# Antibody Fv swaps against an SH3b domain-containing protein

Target, an SH3b domain-containing protein from Sorangium cellulosum: MTNGAINAACADSLTLRSSPGGATIGTMYTGPYNGISKFYVASTDKNGWSYGYSYSLGSWGYAMAYYLTTSYGESGTPGQIGYNYACYRSDGTGRGGGIG

Starting Fv, numbered sequentially along each chain: VH: DVQLQESGPSLVKPSQTLSLTCSVTGDSVRSNVWSWIRKFPGNRLEYMGYVDFFGNTYYNPSLKSRISITRDTSKNQYYLDLNSVTTEDTATYYCANGAFEYWGQGTLVTVSA VL: DIVLTQSPATLSVTPGNSVSLSCRASQSVGDLLHWYQQKSHESPRLLIKYASTRVSGIPSRFSGSGSGTDFTLSINSVETEDFGMYFCQQSSLEPRTFGGGTKLEIK

Modelled complex:
Amino acid sequence: MTNGAINAACADSLTLRSSPGGATIGTMYTGPYNGISKFYVASTDKNGWSYGYSYSLGSWGYAMAYYLTTSYGESGTPGQIGYNYACYRSDGTGRGGGIG
Amino acid sequence: DVQLQESGPSLVKPSQTLSLTCSVTGDSVRSNVWSWIRKFPGNRLEYMGYVDFFGNTYYNPSLKSRISITRDTSKNQYYLDLNSVTTEDTATYYCANGAFEYWGQGTLVTVSA
Amino acid sequence: DIVLTQSPATLSVTPGNSVSLSCRASQSVGDLLHWYQQKSHESPRLLIKYASTRVSGIPSRFSGSGSGTDFTLSINSVETEDFGMYFCQQSSLEPRTFGGGTKLEIK
Repeated sequence: MTNGAINAACADSLTLRSSPGGATIGTMYTGPYNGISKFYVASTDKNGWSYGYSYSLGSWGYAMAYYLTTSYGESGTPGQIGYNYACYRSDGTGRGGGIG
Repeated sequence: DVQLQESGPSLVKPSQTLSLTCSVTGDSVRSNVWSWIRKFPGNRLEYMGYVDFFGNTYYNPSLKSRISITRDTSKNQYYLDLNSVTTEDTATYYCANGAFEYWGQGTLVTVSA
Repeated sequence: DIVLTQSPATLSVTPGNSVSLSCRASQSVGDLLHWYQQKSHESPRLLIKYASTRVSGIPSRFSGSGSGTDFTLSINSVETEDFGMYFCQQSSLEPRTFGGGTKLEIK
């Protein structure tokens, strides 16, 4: 997670919430058919909740900072043969996939 | 209360650049994602692209490199340039925020010799 | 691109009756499907976001349902002000795309 930057939601699904740990606003999806879901991080609290803007939801809200990363990349077009993506969280765990 | 207003010429000749301005009130252009959408005759809507918090853009591949979306945060405006227009670009052009919750009134642009 | 197919193209209804409008996506969009109303000479109006969340100020007679590829907008007890075009739109995959629309008209 990097404050002041566009991060990837590095999880198959990541919930956007109205407050830290609070009510669900919606879900950000990352995968070979959706591509990487983008989330601008404005700030992050001491408990690991990032406040920011979800591009797919068009909404401000809170997401778990653990799943947010600037270490990501894509090749090809999501939903089409030849697409690949990967993202890596700060602990080195990640997600990846493609359409072959 | 967020309001958007399109402005620009209503008639553009083929091969020229279509240039439109969206004036935003009630929100800061710097603080959101802002979009352009157009509606063709026959009720077909097409998403054109956006400009974000950093001035980064996304463009619909259907527009191929003809499109440019820019902003001026000091004027609280953002802009659409569509170059090399043909009669097939005749449409009503809307500005909208990133969630498409707030829309301008729309402006009809006719491309004709 | 994700193609959204709306049916029927035109729906004629007597005020007071209920209707359902269909939107089908060419691949799963999860719940990232939104509904708009557009009346003649007006801009689109967002009714339902995230498949089923009614936007503040939208009458309770409007509701949305579905997930994945099959979505429905329901209008319970249609009023005369409801006539116009209805569009679905997905935000799961760029470019965002709209359906072809359903025209709701008086019978």

All structures and binding effects below were predicted by computation, not measured in a laboratory.

## Step 1. Heavy-chain Phe53

Scored heavy-chain phenylalanine 53 to glycine. Predicted verdict: a large loss. In CDR-H2, the phenylalanine had rested against the target's Tyr40, Tyr53, Tyr55 and Trp60. With glycine, the complex could not be placed reliably. Removing the side chain probably left this aromatic patch unfilled.

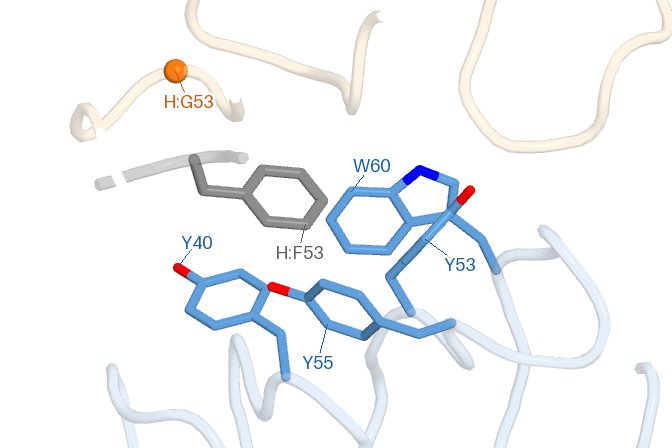
Heavy-chain phenylalanine 53 (gray) to glycine (orange), overlaid on the parent pose, with target Tyr40, Tyr53, Tyr55 and Trp60 (blue). These views use one predicted model apiece and draw its polar contacts as dashes; only those that persist from model to model count as bonds in the text.

## Step 2. Heavy-chain Phe54

Flag on heavy-chain phenylalanine 54 to isoleucine: a predicted affinity gain. The CDR-H2 ring had touched target Ile6 and Tyr40, whereas isoleucine touched only Ile6. Light-chain Asp31 also lost its hydrogen bond to target Tyr29. These losses did not explain the gain, though a smaller aliphatic side chain may have fitted more easily beside Ile6. The swap entered the parent sequence.

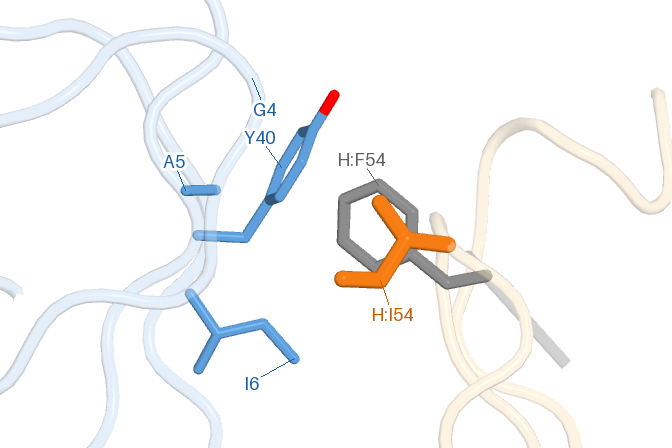
Heavy-chain phenylalanine 54 to isoleucine, with target Gly4, Ala5, Ile6 and Tyr40.

## Step 3. Light-chain Ser91

With light-chain serine 91 to aspartate, predicted affinity sank far below that of the parent sequence. The CDR-L3 serine had sat against target Ser56 and hydrogen-bonded to its backbone. The variant had no dependable binding pose, possibly because this close polar contact could not accommodate a larger, charged group.

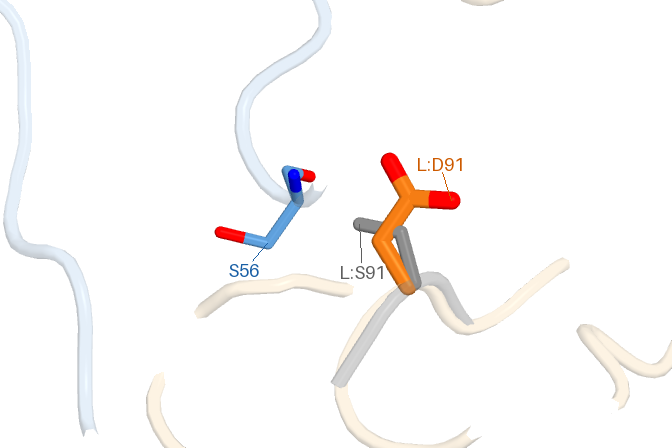
Light-chain serine 91 to aspartate, overlaid on the parent pose, with target Ser56.

## Step 4. Light-chain Pro95

In silico, light-chain proline 95 to leucine improved affinity over the parent sequence. Neither residue made lasting contact with the target. However, neighboring light-chain Glu94 gained packing and a salt bridge with target Lys38, and light-chain Leu32 met target Ser56. Proline restricts the backbone, so replacing it may have let CDR-L3 present the glutamate better. The swap was kept.

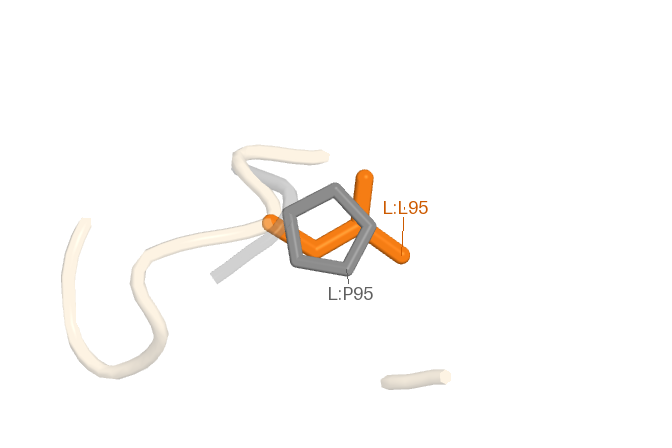
Light-chain proline 95 to leucine, with no target residue near enough to draw.

## Step 5. Heavy-chain Phe53

Scored heavy-chain phenylalanine 53 to methionine. Predicted verdict: neutral. Methionine held on to target Tyr40, Tyr53 and Trp60 but not Tyr55. Heavy-chain Asn32 gained packing and a hydrogen bond with target Trp60, and heavy-chain Ile54 reached target Tyr40, while light-chain Leu32 left target Ser56. Nonpolar bulk seemed able to stand in for the ring. Phenylalanine stayed.

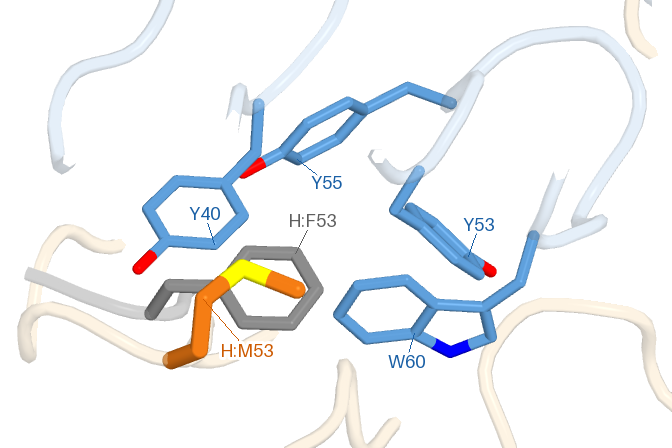
Heavy-chain phenylalanine 53 to methionine, with target Tyr40, Tyr53, Tyr55 and Trp60.

## Step 6. Heavy-chain Phe53

Flag on heavy-chain phenylalanine 53 to glutamate: a large predicted affinity loss. The ring's aromatic contacts gave way to an uncertain pose. Glutamate is nearly as long as the tolerated methionine, so the likely problem was the cost of stripping water from a charge among the target's rings.

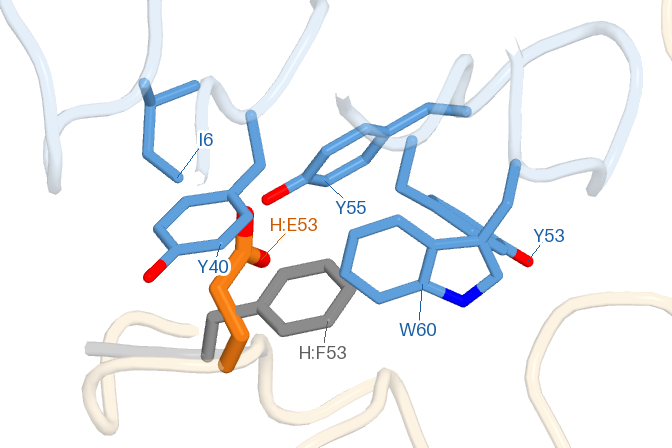
Heavy-chain phenylalanine 53 to glutamate, overlaid on the parent pose, with target Ile6, Tyr40, Tyr53, Tyr55 and Trp60.

## Step 7. Light-chain Arg96

With light-chain arginine 96 to histidine, predicted affinity stayed about level with the parent sequence. The CDR-L3 arginine had hydrogen-bonded to the backbone of target Tyr55, while the shorter histidine made no persistent contact. That bond apparently added little on balance. Arginine stayed.

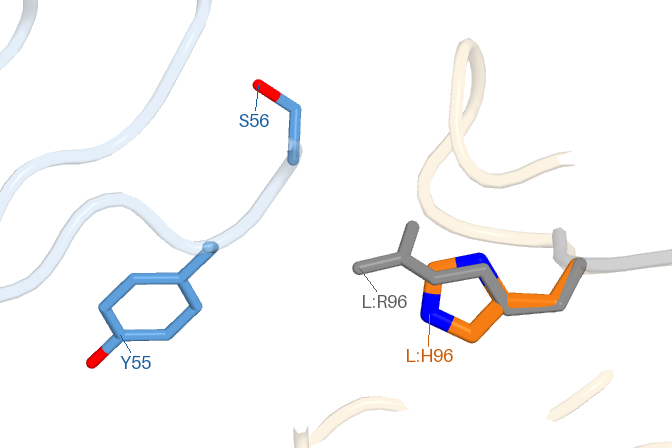
Light-chain arginine 96 to histidine, with target Tyr55 and Ser56.

## Step 8. Heavy-chain Val33

In silico, heavy-chain valine 33 to threonine lowered affinity relative to the parent sequence. Like valine, the CDR-H1 threonine lay against target Tyr53 and Tyr55, and it added a hydrogen bond to Tyr53. Heavy-chain Ser31 and Asn32 gained hydrogen bonds to target Trp60 and Tyr53, respectively, and heavy-chain Ile54 met target Tyr40. Light-chain Leu32 and Glu94 lost packing with target Ser56 and Lys38.

Since threonine and valine are similar in shape, the new bonds may not have repaid the cost of burying a hydroxyl. The swap was dropped.

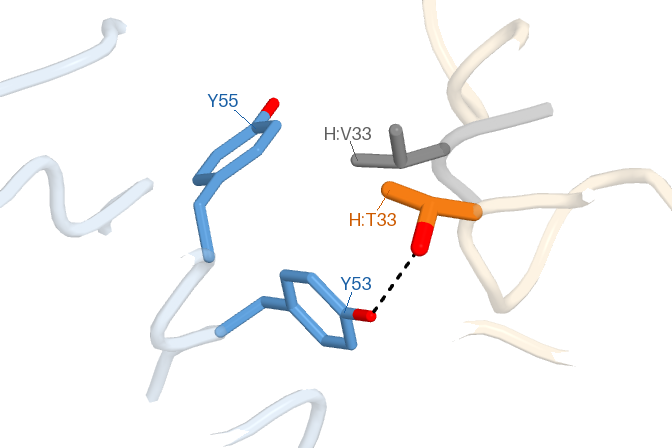
Heavy-chain valine 33 to threonine, with target Tyr53 and Tyr55.

## Step 9. Heavy-chain Ser31

Scored heavy-chain serine 31 to glutamate. Predicted verdict: a loss. Both CDR-H1 residues only grazed target Trp60. Heavy-chain Val33 and Phe53 lost target Tyr55, and light-chain Leu32 lost target Ser56. New contacts linked heavy-chain Asn32 to target Trp60, heavy-chain Ile54 to target Tyr40, and light-chain Gln27 to target Tyr33. The glutamate may have acted indirectly, shifting the heavy-chain loops away from Tyr55. Serine stayed.

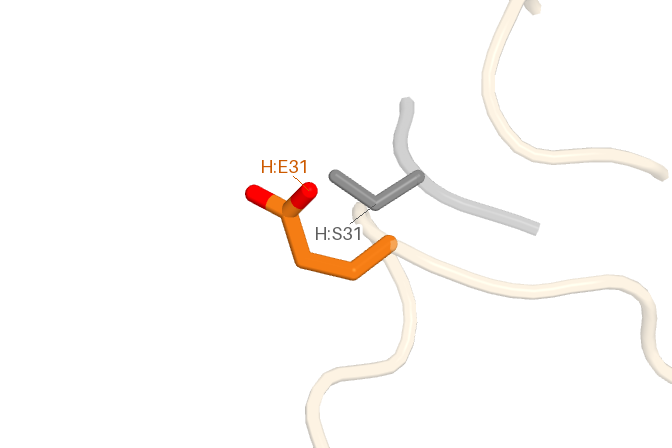
Heavy-chain serine 31 to glutamate, with no target residue near enough to draw.

## Step 10. Heavy-chain Ala99

Flag on heavy-chain alanine 99 to serine: probably no change in predicted affinity. Both small residues sat against target Gly58 from CDR-H3, and the added hydroxyl formed no hydrogen bond to the target. Light-chain Ser91 replaced light-chain Leu32 in packing against target Ser56, apparently an even exchange. Alanine stayed.

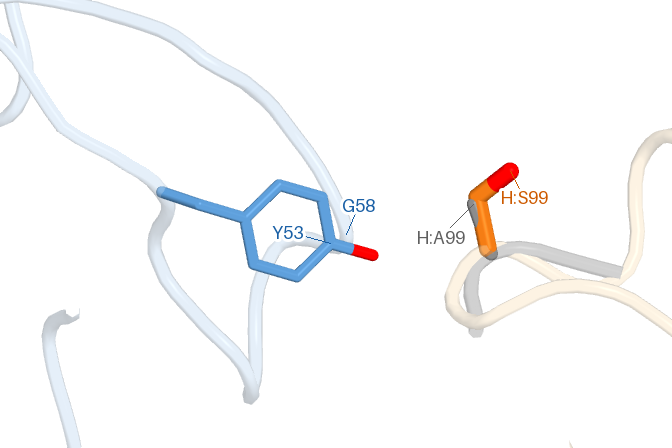
Heavy-chain alanine 99 to serine, with target Tyr53 and Gly58.

## Step 11. Light-chain Gly30

With light-chain glycine 30 to glutamine, predicted affinity rose above that of the parent sequence. The CDR-L1 glycine had made no stable contact, whereas glutamine lay against target Tyr29 and hydrogen-bonded to target Asn34. Light-chain Leu32 moved from target Ser56 to Tyr29, light-chain Ser91 nestled against Ser56, and light-chain Glu94 lost packing with target Lys38. A long side chain probably helped by reaching surface that glycine had left unused. The swap was carried forward.

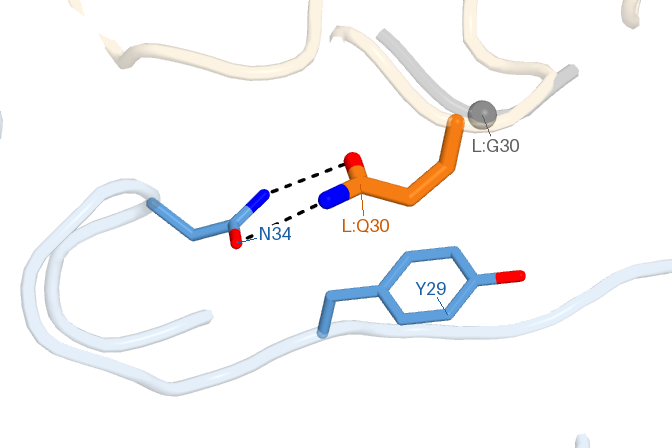
Light-chain glycine 30 to glutamine, with target Tyr29 and Asn34.

## Step 12. Heavy-chain Ile54

In silico, heavy-chain isoleucine 54 to leucine left affinity on par with the parent sequence. Either isomer touched target Ile6, suggesting that aliphatic character mattered more than branching. Light-chain Asp31 regained its hydrogen bond to target Tyr29 and light-chain Tyr50 met target Ile25, without evident benefit. Isoleucine stayed.

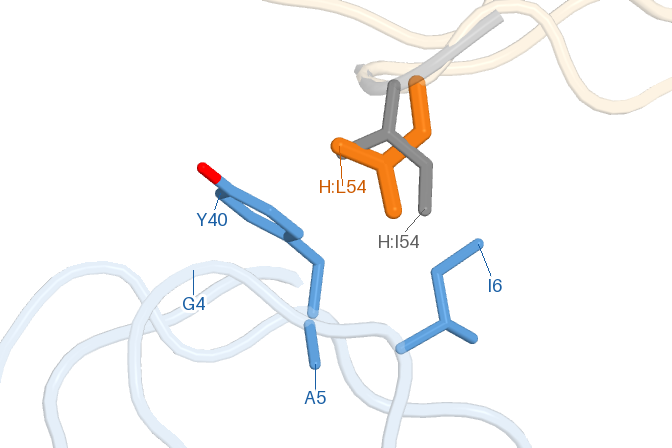
Heavy-chain isoleucine 54 to leucine, with target Gly4, Ala5, Ile6 and Tyr40.

## Step 13. Light-chain Gln30

Scored light-chain glutamine 30 to arginine. Predicted verdict: neutral. Arginine still lay against target Tyr29 but lacked the hydrogen bond to target Asn34. Light-chain Ser92 lost its own bond to Asn34, and light-chain Leu32 left Tyr29. This suggested that position 30 contributed more by covering the tyrosine than by bonding to the asparagine. Glutamine stayed.

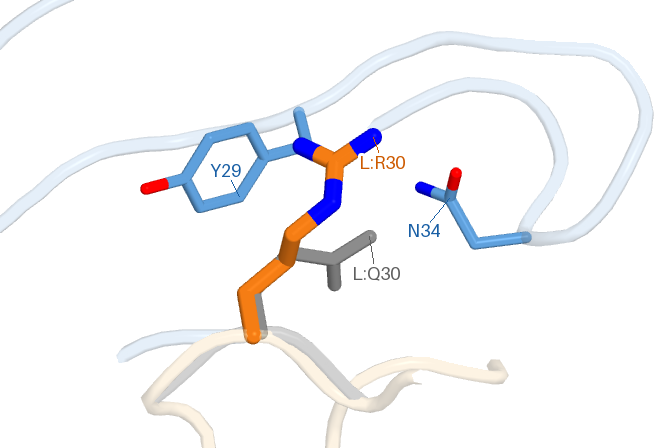
Light-chain glutamine 30 to arginine, with target Tyr29 and Asn34.

## Step 14. Light-chain Ser92

Flag on light-chain serine 92 to tyrosine: little or no predicted effect on affinity. This CDR-L3 position traded a hydrogen bond to target Asn34 for packing against Asn34 and Tyr29. Light-chain Gln30 lost its Asn34 bond and light-chain Leu93 left target Pro78, while light-chain Asp31 and Tyr50 engaged target Tyr29 and Ile25. Gains and losses seemed to cancel, and serine stayed.

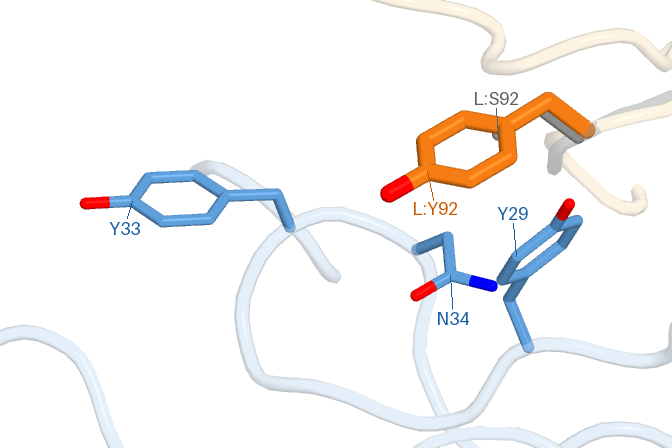
Light-chain serine 92 to tyrosine, with target Tyr29, Tyr33 and Asn34.

## Step 15. Heavy-chain Asp52

With heavy-chain aspartate 52 to arginine, predicted affinity fell far below that of the parent sequence. The CDR-H2 aspartate had both touched and hydrogen-bonded to target Tyr55. With arginine, no trustworthy pose emerged. The swap removed a short hydrogen-bond acceptor and put a bulky positive group near target Lys38, either of which could have been responsible.

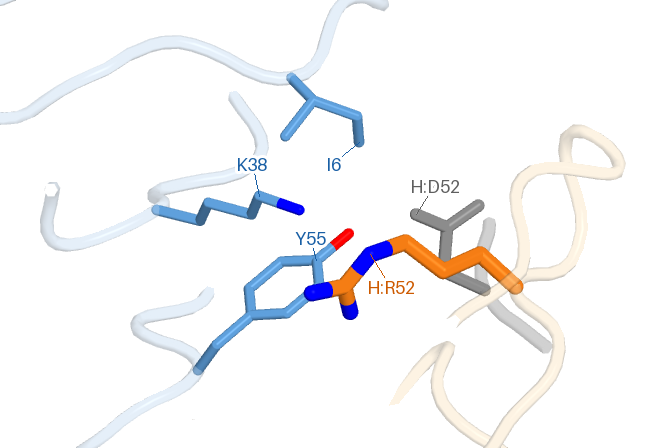
Heavy-chain aspartate 52 to arginine, overlaid on the parent pose, with target Ile6, Lys38 and Tyr55.

## Step 16. Heavy-chain Phe53

In silico, heavy-chain phenylalanine 53 to methionine, now alongside light-chain Gln30, gave affinity comparable to the parent sequence. Methionine again kept target Tyr40, Tyr53 and Trp60 and gave up Tyr55. Heavy-chain Asn32 and Ile54 again engaged target Trp60 and Tyr40, perhaps compensating, while light-chain Leu32 left target Leu57. Phenylalanine stayed.

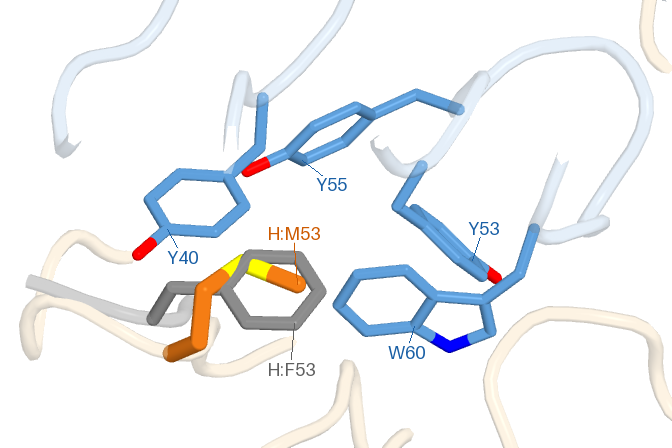
Heavy-chain phenylalanine 53 to methionine, with target Tyr40, Tyr53, Tyr55 and Trp60.

## Step 17. Heavy-chain Gly98

Scored heavy-chain glycine 98 to leucine. Predicted verdict: neutral. The CDR-H3 glycine had only brushed target Tyr53. Leucine reached target Tyr55, and light-chain Glu94 regained packing with target Lys38. There was apparently room for a side chain, but Tyr55 may already have been well covered. Glycine stayed.

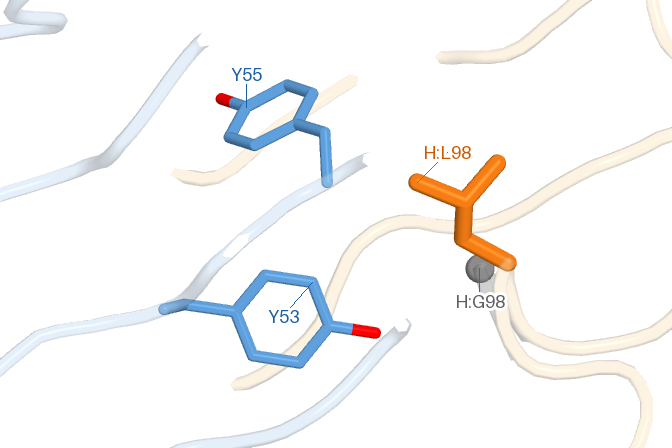
Heavy-chain glycine 98 to leucine, with target Tyr53 and Tyr55.

## Step 18. Light-chain Tyr50

Flag on light-chain tyrosine 50 to leucine: predicted affinity about unchanged. In CDR-L2, leucine preserved the packing against target Leu57 but could not make tyrosine's hydrogen bond to that residue's backbone. Light-chain Glu94 gained packing with target Lys38, and light-chain Leu32 left target Tyr29. Nonpolar contact seemed sufficient here. Tyrosine stayed.

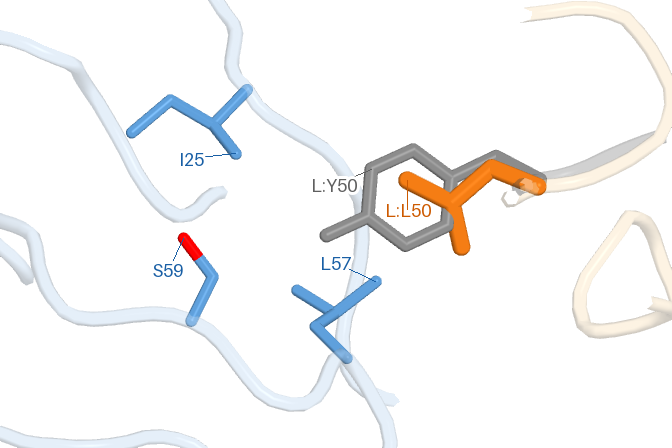
Light-chain tyrosine 50 to leucine, with target Ile25, Leu57 and Ser59.

## The resulting design

The best design combined heavy-chain phenylalanine 54 to isoleucine, light-chain proline 95 to leucine and light-chain glycine 30 to glutamine. It was predicted to bind far better than the starting Fv, with a confidently modelled interface.

Final sequence: VH: DVQLQESGPSLVKPSQTLSLTCSVTGDSVRSNVWSWIRKFPGNRLEYMGYVDFIGNTYYNPSLKSRISITRDTSKNQYYLDLNSVTTEDTATYYCANGAFEYWGQGTLVTVSA VL: DIVLTQSPATLSVTPGNSVSLSCRASQSVQDLLHWYQQKSHESPRLLIKYASTRVSGIPSRFSGSGSGTDFTLSINSVETEDFGMYFCQQSSLELRTFGGGTKLEIK

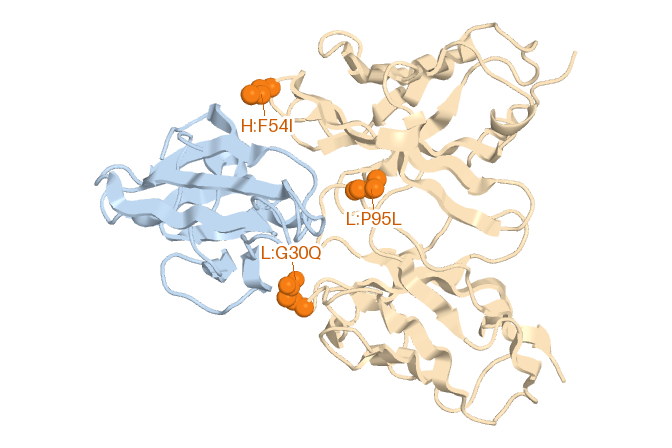
The whole final complex, target in pale blue and binder in pale orange, with side chains that differ from the start as orange spheres.

## What the predictions favored

Against the target's Tyr40, Tyr53, Tyr55 and Trp60, the predictions favored a large nonpolar side chain at heavy-chain 53, either phenylalanine or methionine. Beside it, they favored valine at heavy-chain 33 and aspartate at heavy-chain 52, which hydrogen-bonded to target Tyr55. Target Ile6 was best met by isoleucine or leucine at heavy-chain 54.

In the light chain, they favored the small Ser91 against target Ser56 and a long side chain, glutamine or arginine, at position 30 against target Tyr29. Leucine was preferred to proline at light-chain 95, possibly because it helped Glu94 pair with target Lys38. Either tyrosine or leucine at light-chain 50 served against target Leu57.

The swaps to avoid were those that emptied or charged heavy-chain 53, or that put arginine at heavy-chain 52 or aspartate at light-chain 91. Threonine at heavy-chain 33 and glutamate at heavy-chain 31 carried smaller predicted penalties. Extra hydrogen bonds alone did not ensure a gain, and the predictions favored preserving the nonpolar fit against the target's aromatic patch.